# Designing a minibinder for the SMAD6 MH1 domain

The target is the MH1 domain of human Mothers against decapentaplegic homolog 6 (SMAD6).

Target sequence: AALEPAGGGRSREARSRLLLLEQELKTVTYSLLKRLKERSLDTLLEAVESRGGVPGGCVLVPRADLRLGGQPAPPQLLLGRLFRWPDLQHAVELKPLCGCHSFAAAADGPTVCCNPYHFSRLCGPESP

Starting binder sequence: NEEEKEEEENLKRAMLAFFLAARDILVFGISLESAADMVVDFMVENVPKKMIERFRKRGEKYAGDPLLGKLLKEIIEKYYRVVAEEENQ

Folding the sequences together gives this model.
């Protein structure tokens, strides 16, 4: 959510940390987008422009040790957070759809699909 | 050729950046001007001036959207301003 300037040091610090993390997210994601070639960019752009109406094929990227705030941020987390779920925190919240490369792929395989419309978001167990 | 292919790829990356800037406005309340700066920074570095009209044309399908239309206009105006300033240095 957009943070309005407010009194109190905690509100300003929390807003500052959120904006810094969002800037880092974009920086890391732009580095990912630079590695995508024409076919993958076409697929992603059409999925985003259609808001999932034309999800298209997989967008395969090499498994990479990308980080956000010092924690692992795999490509599906980055693009899922940016294009679908702004409050997405962890890749374990995502389940690949059965037609996606990532549905059958080994967890330590060399590539993953990062098309955000090839995943659904799981409701995790509620925690007290 | 490879140069033209890279230019096409960067145009598509700029369109993705355009949607990310719109996200910043909607989700975080970033000003139109600040959101446009992000896209312009990418475009000045990566999108040749000869291709800016293609970016404008692709974005025109969103001109009727109150946010996306204003954002597109702001991006285009800022791009030409920044490029003109750099050419005069």
């Amino acid at each position: 959510a957009a943070l309005e300037p407010a009194g109190g040091g905690r509100s300003r610090e929390a807003r500052s940390r959120l904006l810094l993390l969002e800037q880092e997210l974009k920086t890391v994601t732009y580095s990912l987008l630079k590695r995508l070639k024409e076919r993958s960019l076409d697929t992603l752009l059409e999925a985003v422009e259609s808001r999932g109406g034309v999800p298209g094929g997989c967008v395969l990227v090499p498994r990479a040790d990308l980080r956000l705030g010092g924690q692992p941020a795999p490509p599906q987390l980055l693009l899922g957070r940016l294009f679908r779920w702004p409050d997405l925190q962890h890749a374990v919240e995502l389940k690949p759809l059965c037609g996606c490369h990532s549905f059958a792929a080994a967890a330590d395989g060399p590539t993953v699909c990062c098309n955000p419309y090839h995943f659904s978001r799981l409701c995790g167990p509620e925690s007290p | 050729n490879e140069e033209e292919k890279e230019e096409e790829e960067n145009l598509k990356r700029a369109m993705l950046a355009f949607f990310l800037a719109a996200r910043d406005i909607l989700v975080f309340g970033i000003s139109l001007e600040s959101a446009a700066d992000m896209v312009v920074d990418f475009m000045v570095e990566n999108v040749p001036k000869k291709m800016i009209e293609r970016f404008r044309k692709r974005g025109e399908k969103y001109a009727g959207d109150p946010l996306l239309g204003k954002l597109l206009k702001e991006i285009i105006e800022k791009y030409y301003r920044v490029v003109a300033e750099e050419e005069n240095q």

All structures and outcomes here are computed predictions, and none has been measured in the laboratory.

## Helix 1 and its neighbours

Q: Any binding penalty from K12Y/R23D/F42Q in the binder?

A: Yes, a large predicted penalty against the starting design, the first baseline. Binder Y12 keeps the lysine's packing but loses its salt bridges to target E38 and D42. Binder D23 pairs with target R51, giving up hydrogen bonds to the R81 and L82 backbone, while binder Q42 reaches target Y30. The lost polar contacts may outweigh the additions.

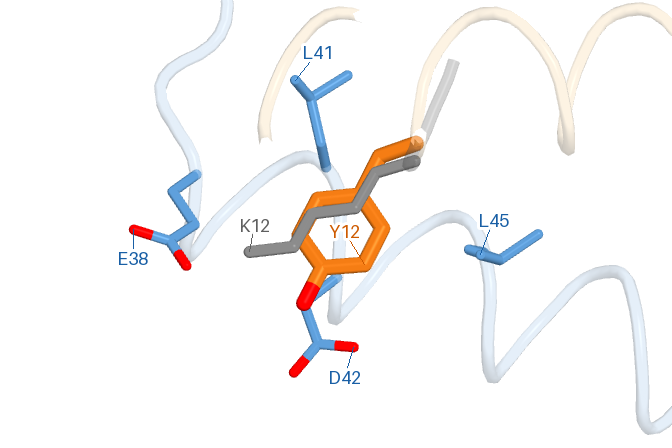
K12Y beside target E38, L41, D42 and L45, with the old side chain gray, the new one orange and target residues blue. Here and below, any dashes link polar atoms that lie close in one sampled model; some don't hold up in repeat predictions, and the text doesn't count them.

Q: Suppose someone swaps in K12H/L16M/M38S. Is that an upgrade for binding?

A: No, a steep predicted downgrade, and the binder cannot be placed reliably. In the baseline, binder L16 sits among target L33, L44 and L45, and binder M38 touches target K26. Disturbing these while replacing a charged lysine with a mostly neutral histidine may be too much.

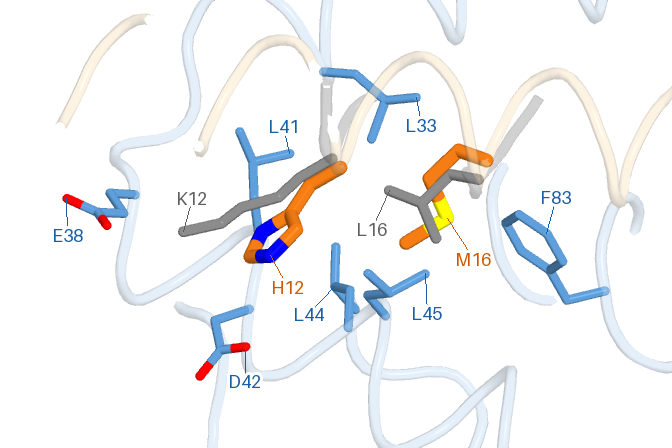
L16M and K12H near target L33, E38, D42 and L45.

Q: How would you characterise the binding outcome of K12R/R23F?

A: Improved predicted binding, so this mutant becomes the baseline. Binder R12 retains the salt bridge to target D42. In a shifted pose, binder F23 rests against target L82 and F83, losing the arginine's polar bonds but also its like-charge encounter with target K26 and R81. That exchange may help, though neither mutation is tested alone.

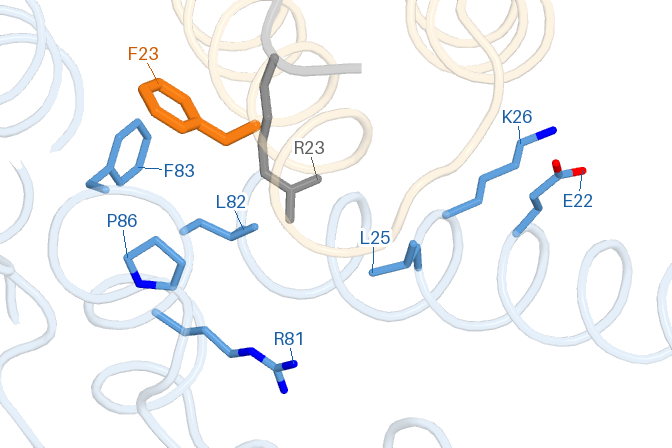
R23F with target E22, K26, R81, L82 and F83.

Q: Would D24Y/R58E hurt the binder's grip on the target?

A: No, predicted binding holds steady, and the baseline stays. Binder Y24 keeps contact with target L25, adds L82 and hydrogen-bonds to T29. Binder E58 forfeits the salt bridge to target E49, so gain and loss may cancel.

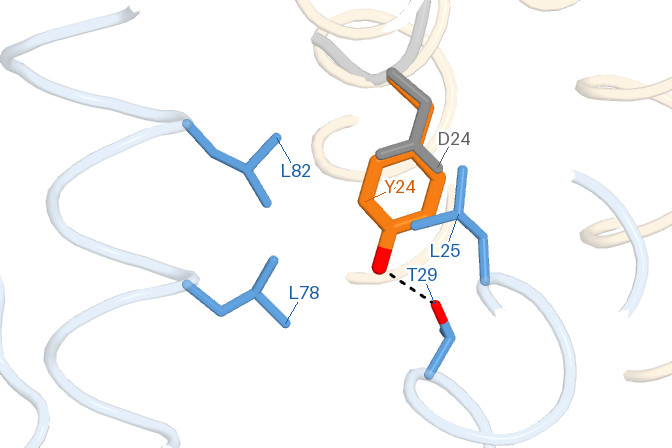
D24Y among target L25, T29, L78 and L82.

Q: Weaker or stronger: the binder with E9R/F28D/R58H/K61H?

A: Much weaker in the prediction, with no dependable bound arrangement. Binder F28 normally nestles among target L21, L25, L68 and L82, a poor setting for a charged aspartate. That is a plausible cause, but the mutations also replace binder E9 and R58, which bond to target E38 and E49 respectively, and the peripheral binder K61.

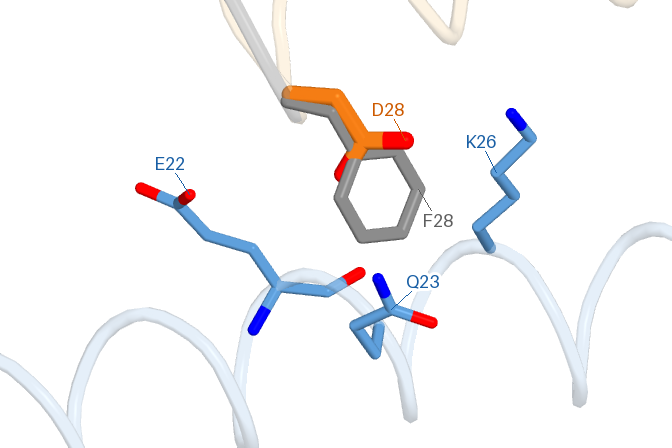
F28D near target E22, Q23 and K26, with the old binder laid onto the new pose.

## Around target L82 and F83

Q: Would F23R/I30L hurt how this binder sticks to the target?

A: Yes, it is predicted to hurt. The pose shifts, and binder R23 trades the ring's packing for hydrogen bonds to the backbone of target F83 and R84. In the binder's loop, L30 loses the isoleucine's contact with target E22.

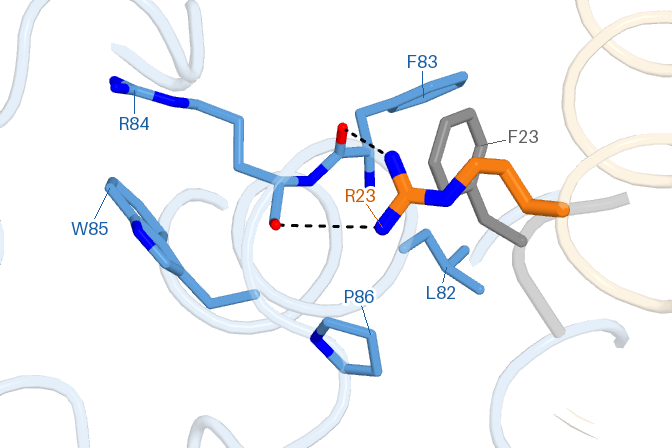
F23R beside target L82, F83 and R84.

Q: Does A17L/F23R carry a binding penalty?

A: None is predicted, and no bonus either. Binder L17 makes no lasting contact, while binder R23 now touches target L82, bonds to its backbone and pairs with target E22. Arginine therefore seems tolerable here, depending on the pose and accompanying mutations. The baseline keeps F23.

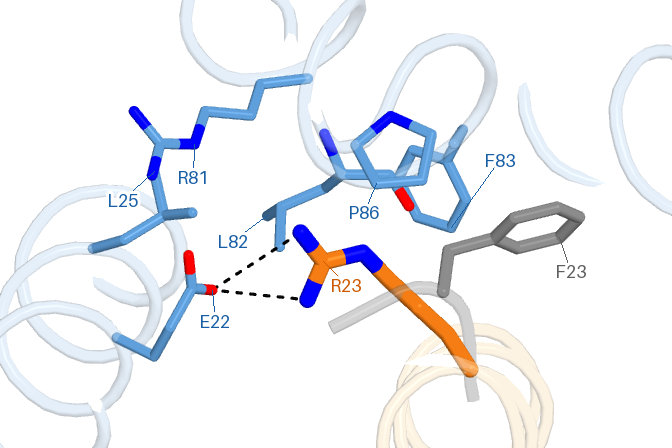
F23R with target E22, R81, L82 and F83.

Q: Suppose L20M/A22G goes in. Would binding get an upgrade?

A: No, a large computed downgrade. Binder M20 keeps target T29 and F83 and adds L82, and binder position 22 has no steady contact either way, so the mutated residues' contacts do not explain it. Glycine's flexibility may destabilise helix 1.

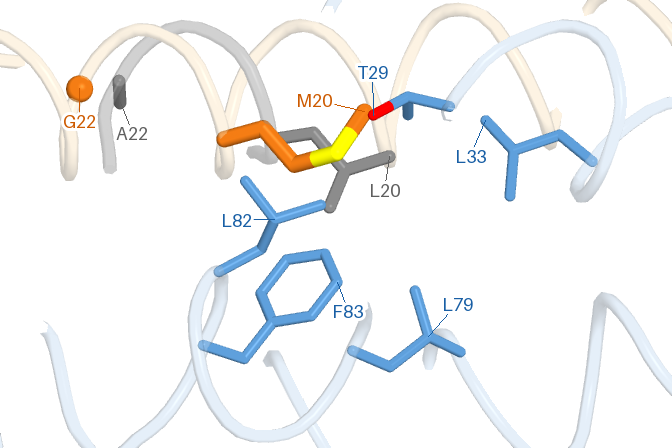
L20M and A22G near target T29, L82 and F83.

Q: What is the binding outcome of L16I/F19V/F23Y/S31T?

A: Impaired binding is predicted, with a shifted pose. Binder F19 spans target L45, V48, E49 and F83, whereas the smaller valine reaches only V48. Binder Y23 loses target L82, binder I16 gains target F83, and loop position 31 remains marginal. Thinner packing along helix 1 may be responsible.

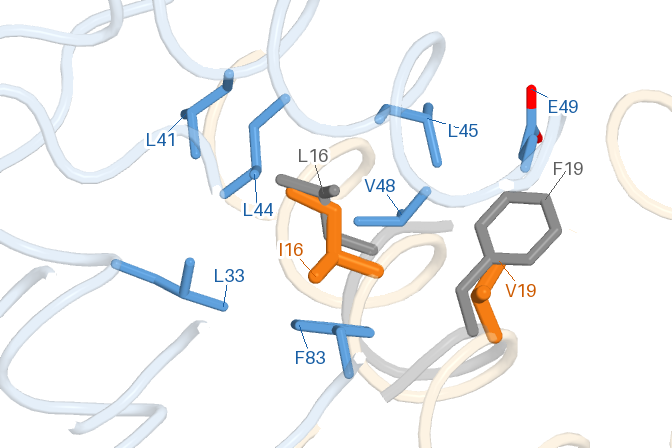
L16I and F19V facing target L33, L45, V48, E49 and F83.

Q: Would F23L/S34R/F42Y/R58N loosen the binder's grip?

A: Yes, modelled binding weakens sharply. Binder L23 holds target F83 but not L82. On helix 2, S34R loses a hydrogen bond to target E22 and F42Y loses its hold on target Y30, while R58N on helix 3 removes the salt bridge to target E49. With all three helices affected, no single mutation can be blamed.

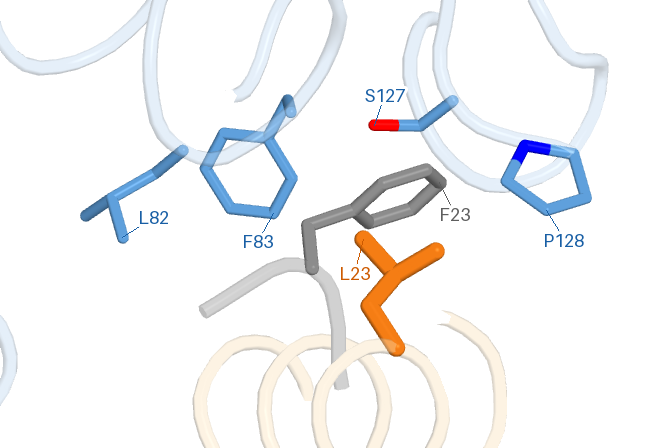
F23L near target L82, F83, S127 and P128.

## From target L25 and T29 to the acidic patch

Q: Is the binder weaker or stronger with F19L/D24Y/M38I?

A: Slightly stronger by prediction, making it the new baseline. Binder Y24 again adds target L82 and a hydrogen bond to T29, and binder I38 adds target L25. Binder L19 keeps target E49 and F83 but releases L45 and V48. Fuller packing around target L25 may account for the edge.

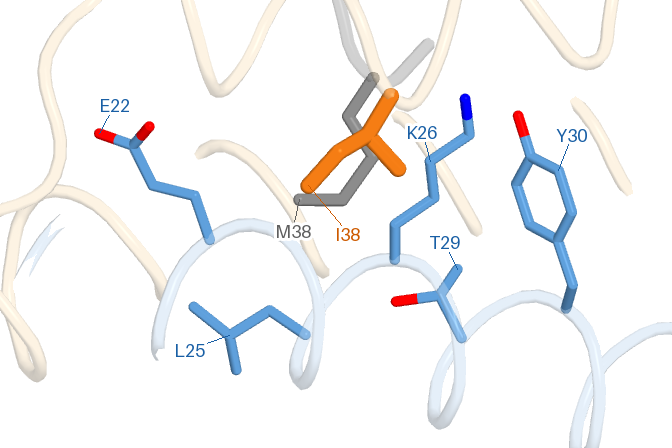
M38I against target L25, K26, T29 and Y30.

Q: Would M15S/Y24V/V27Q/F28Y make the binder stick less well?

A: Yes, it is expected to. Binder S15 only grazes target L45, and binder V24 exchanges target L25, T29 and L82 for L21. Binder Q27 and Y28 both lose target R81 and L82. Smaller or more polar side chains appear to cover this largely hydrophobic surface poorly.

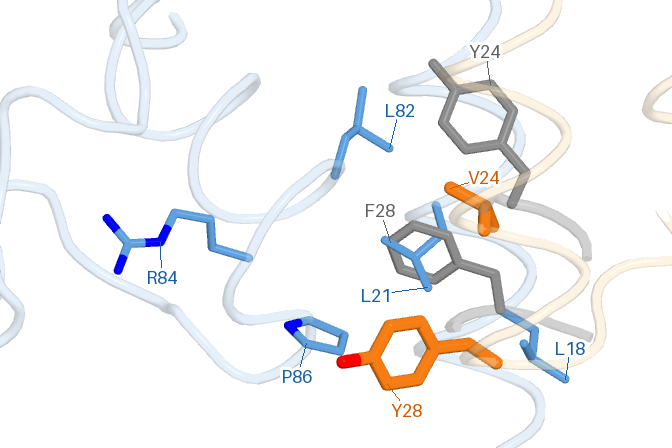
F28Y and Y24V near target L21, L82 and P86, with the old binder laid onto the new pose.

Q: Any cost to binding from R12K/F23R?

A: No predicted cost, and no benefit, so the baseline stands. Binder K12 pairs with both target E38 and D42, while binder R23 lies along target L82 and F83 and bonds to the L82 backbone. This undoes the earlier K12R/R23F, suggesting that its advantage depends on the surrounding sequence.

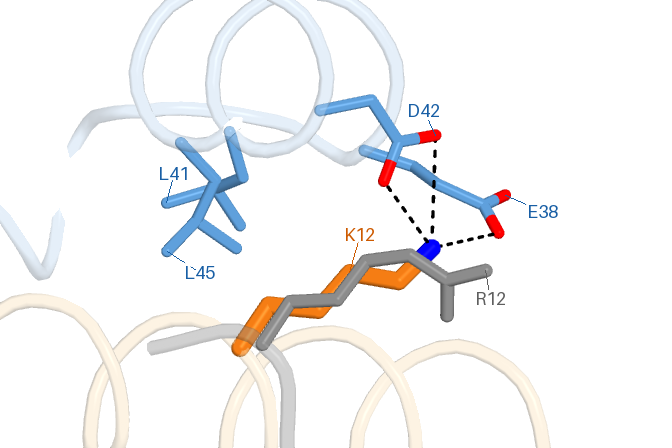
R12K beside target E38, L41, D42 and L45.

Q: Suppose the baseline receives R12K/L20M/F23R/I30L. Is that an upgrade?

A: Yes, a slight predicted upgrade, and it becomes the baseline. Where binder L20 touches only target F83, methionine also reaches T29, L32, L79 and L82. Binder L30 adds target L21. Since R12K/F23R alone is neutral, the gain probably comes from L20M, I30L or both. Each appears earlier in a poorer mutant, so context seems to matter.

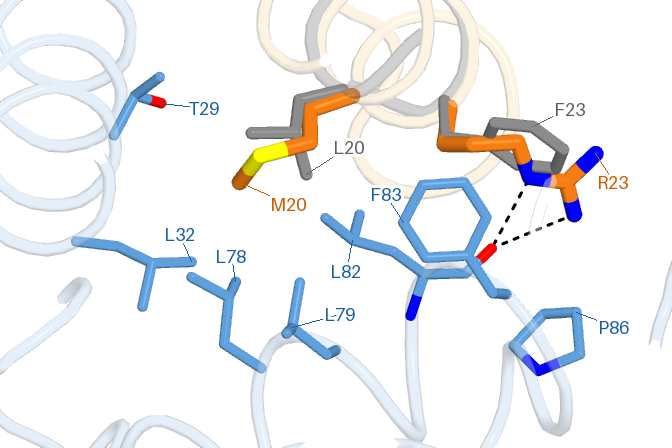
L20M and F23R among target T29, L32, L79, L82 and F83.

Q: How does binding fare with M20Y/I38M?

A: It is predicted to be impaired. Binder Y20 gains target L33 but loses L32 and L82, and binder M38 no longer reaches target L25. A rigid ring may fit less well than flexible methionine, although either mutation could be the cause.

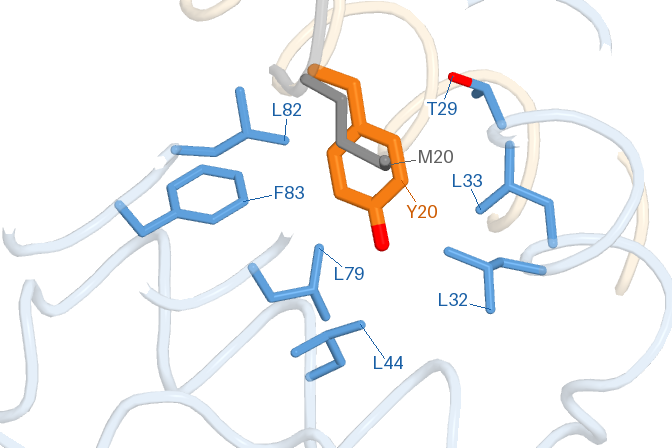
M20Y with target T29, L32, L33, L79, L82 and F83.

Q: Would Y24M/V27I weaken the binder's hold?

A: No, computed binding is about level, and the baseline is retained. Binder M24 still covers target L25 and L82, and binder I27 keeps the valine's contacts with target R81, L82 and P86. The hydrogen bond to target T29 disappears, suggesting it is dispensable when the packing survives.

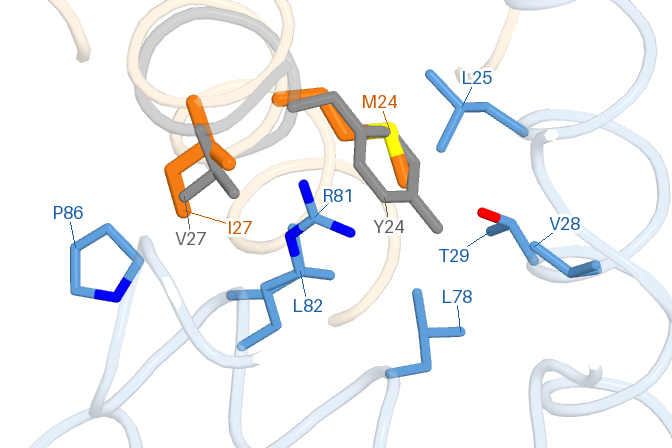
Y24M and V27I near target L25, T29, R81, L82 and P86.

## The whole interface

The best design is the baseline produced by R12K/L20M/F23R/I30L, predicted to bind far better than the start. Its net mutations are F19L/L20M/D24Y/I30L/M38I, since binder positions 12 and 23 return to their original residues.

Final binder sequence: NEEEKEEEENLKRAMLAFLMAARYILVFGLSLESAADIVVDFMVENVPKKMIERFRKRGEKYAGDPLLGKLLKEIIEKYYRVVAEEENQ

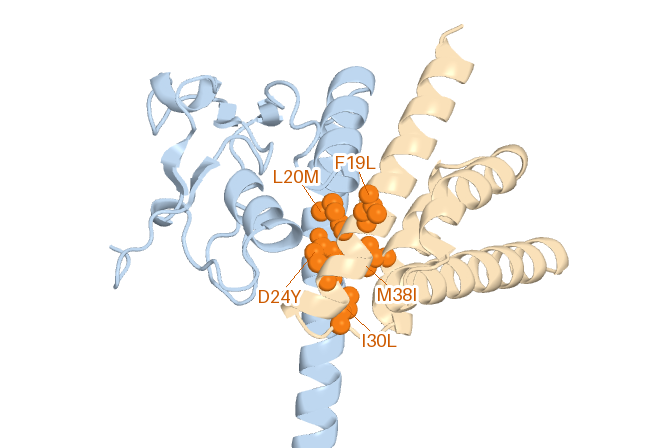
The final complex, with the target pale blue, the binder pale orange and side chains that differ from the start as orange spheres.

The predictions favor a hydrophobic face on binder helix 1: leucine at 16 against target L33, L44 and L45, methionine at 20 reaching target L79 and F83, tyrosine or methionine at 24 over target L25 and L82, valine or isoleucine at 27, and phenylalanine at 28 in the target's leucine cluster. Binder L30, I38 and F42 extend this packing along the target helix from L21 to L33.

They also favor lysine or arginine at binder position 12, facing the target's acidic E38 and D42, and basic or hydrogen-bonding partners on helix 3 for target E49. Binder position 23 accepts phenylalanine or, in a suitable setting, arginine, and position 19 accepts phenylalanine or leucine.

What to avoid is inferred from combined mutations. Predicted binding falls in binders that lose the positive charge at 12, put aspartate at 23 or 28, shrink 19 or 24 to valine, place tyrosine at 20, introduce glycine at 22, or shed the contacts of helices 2 and 3.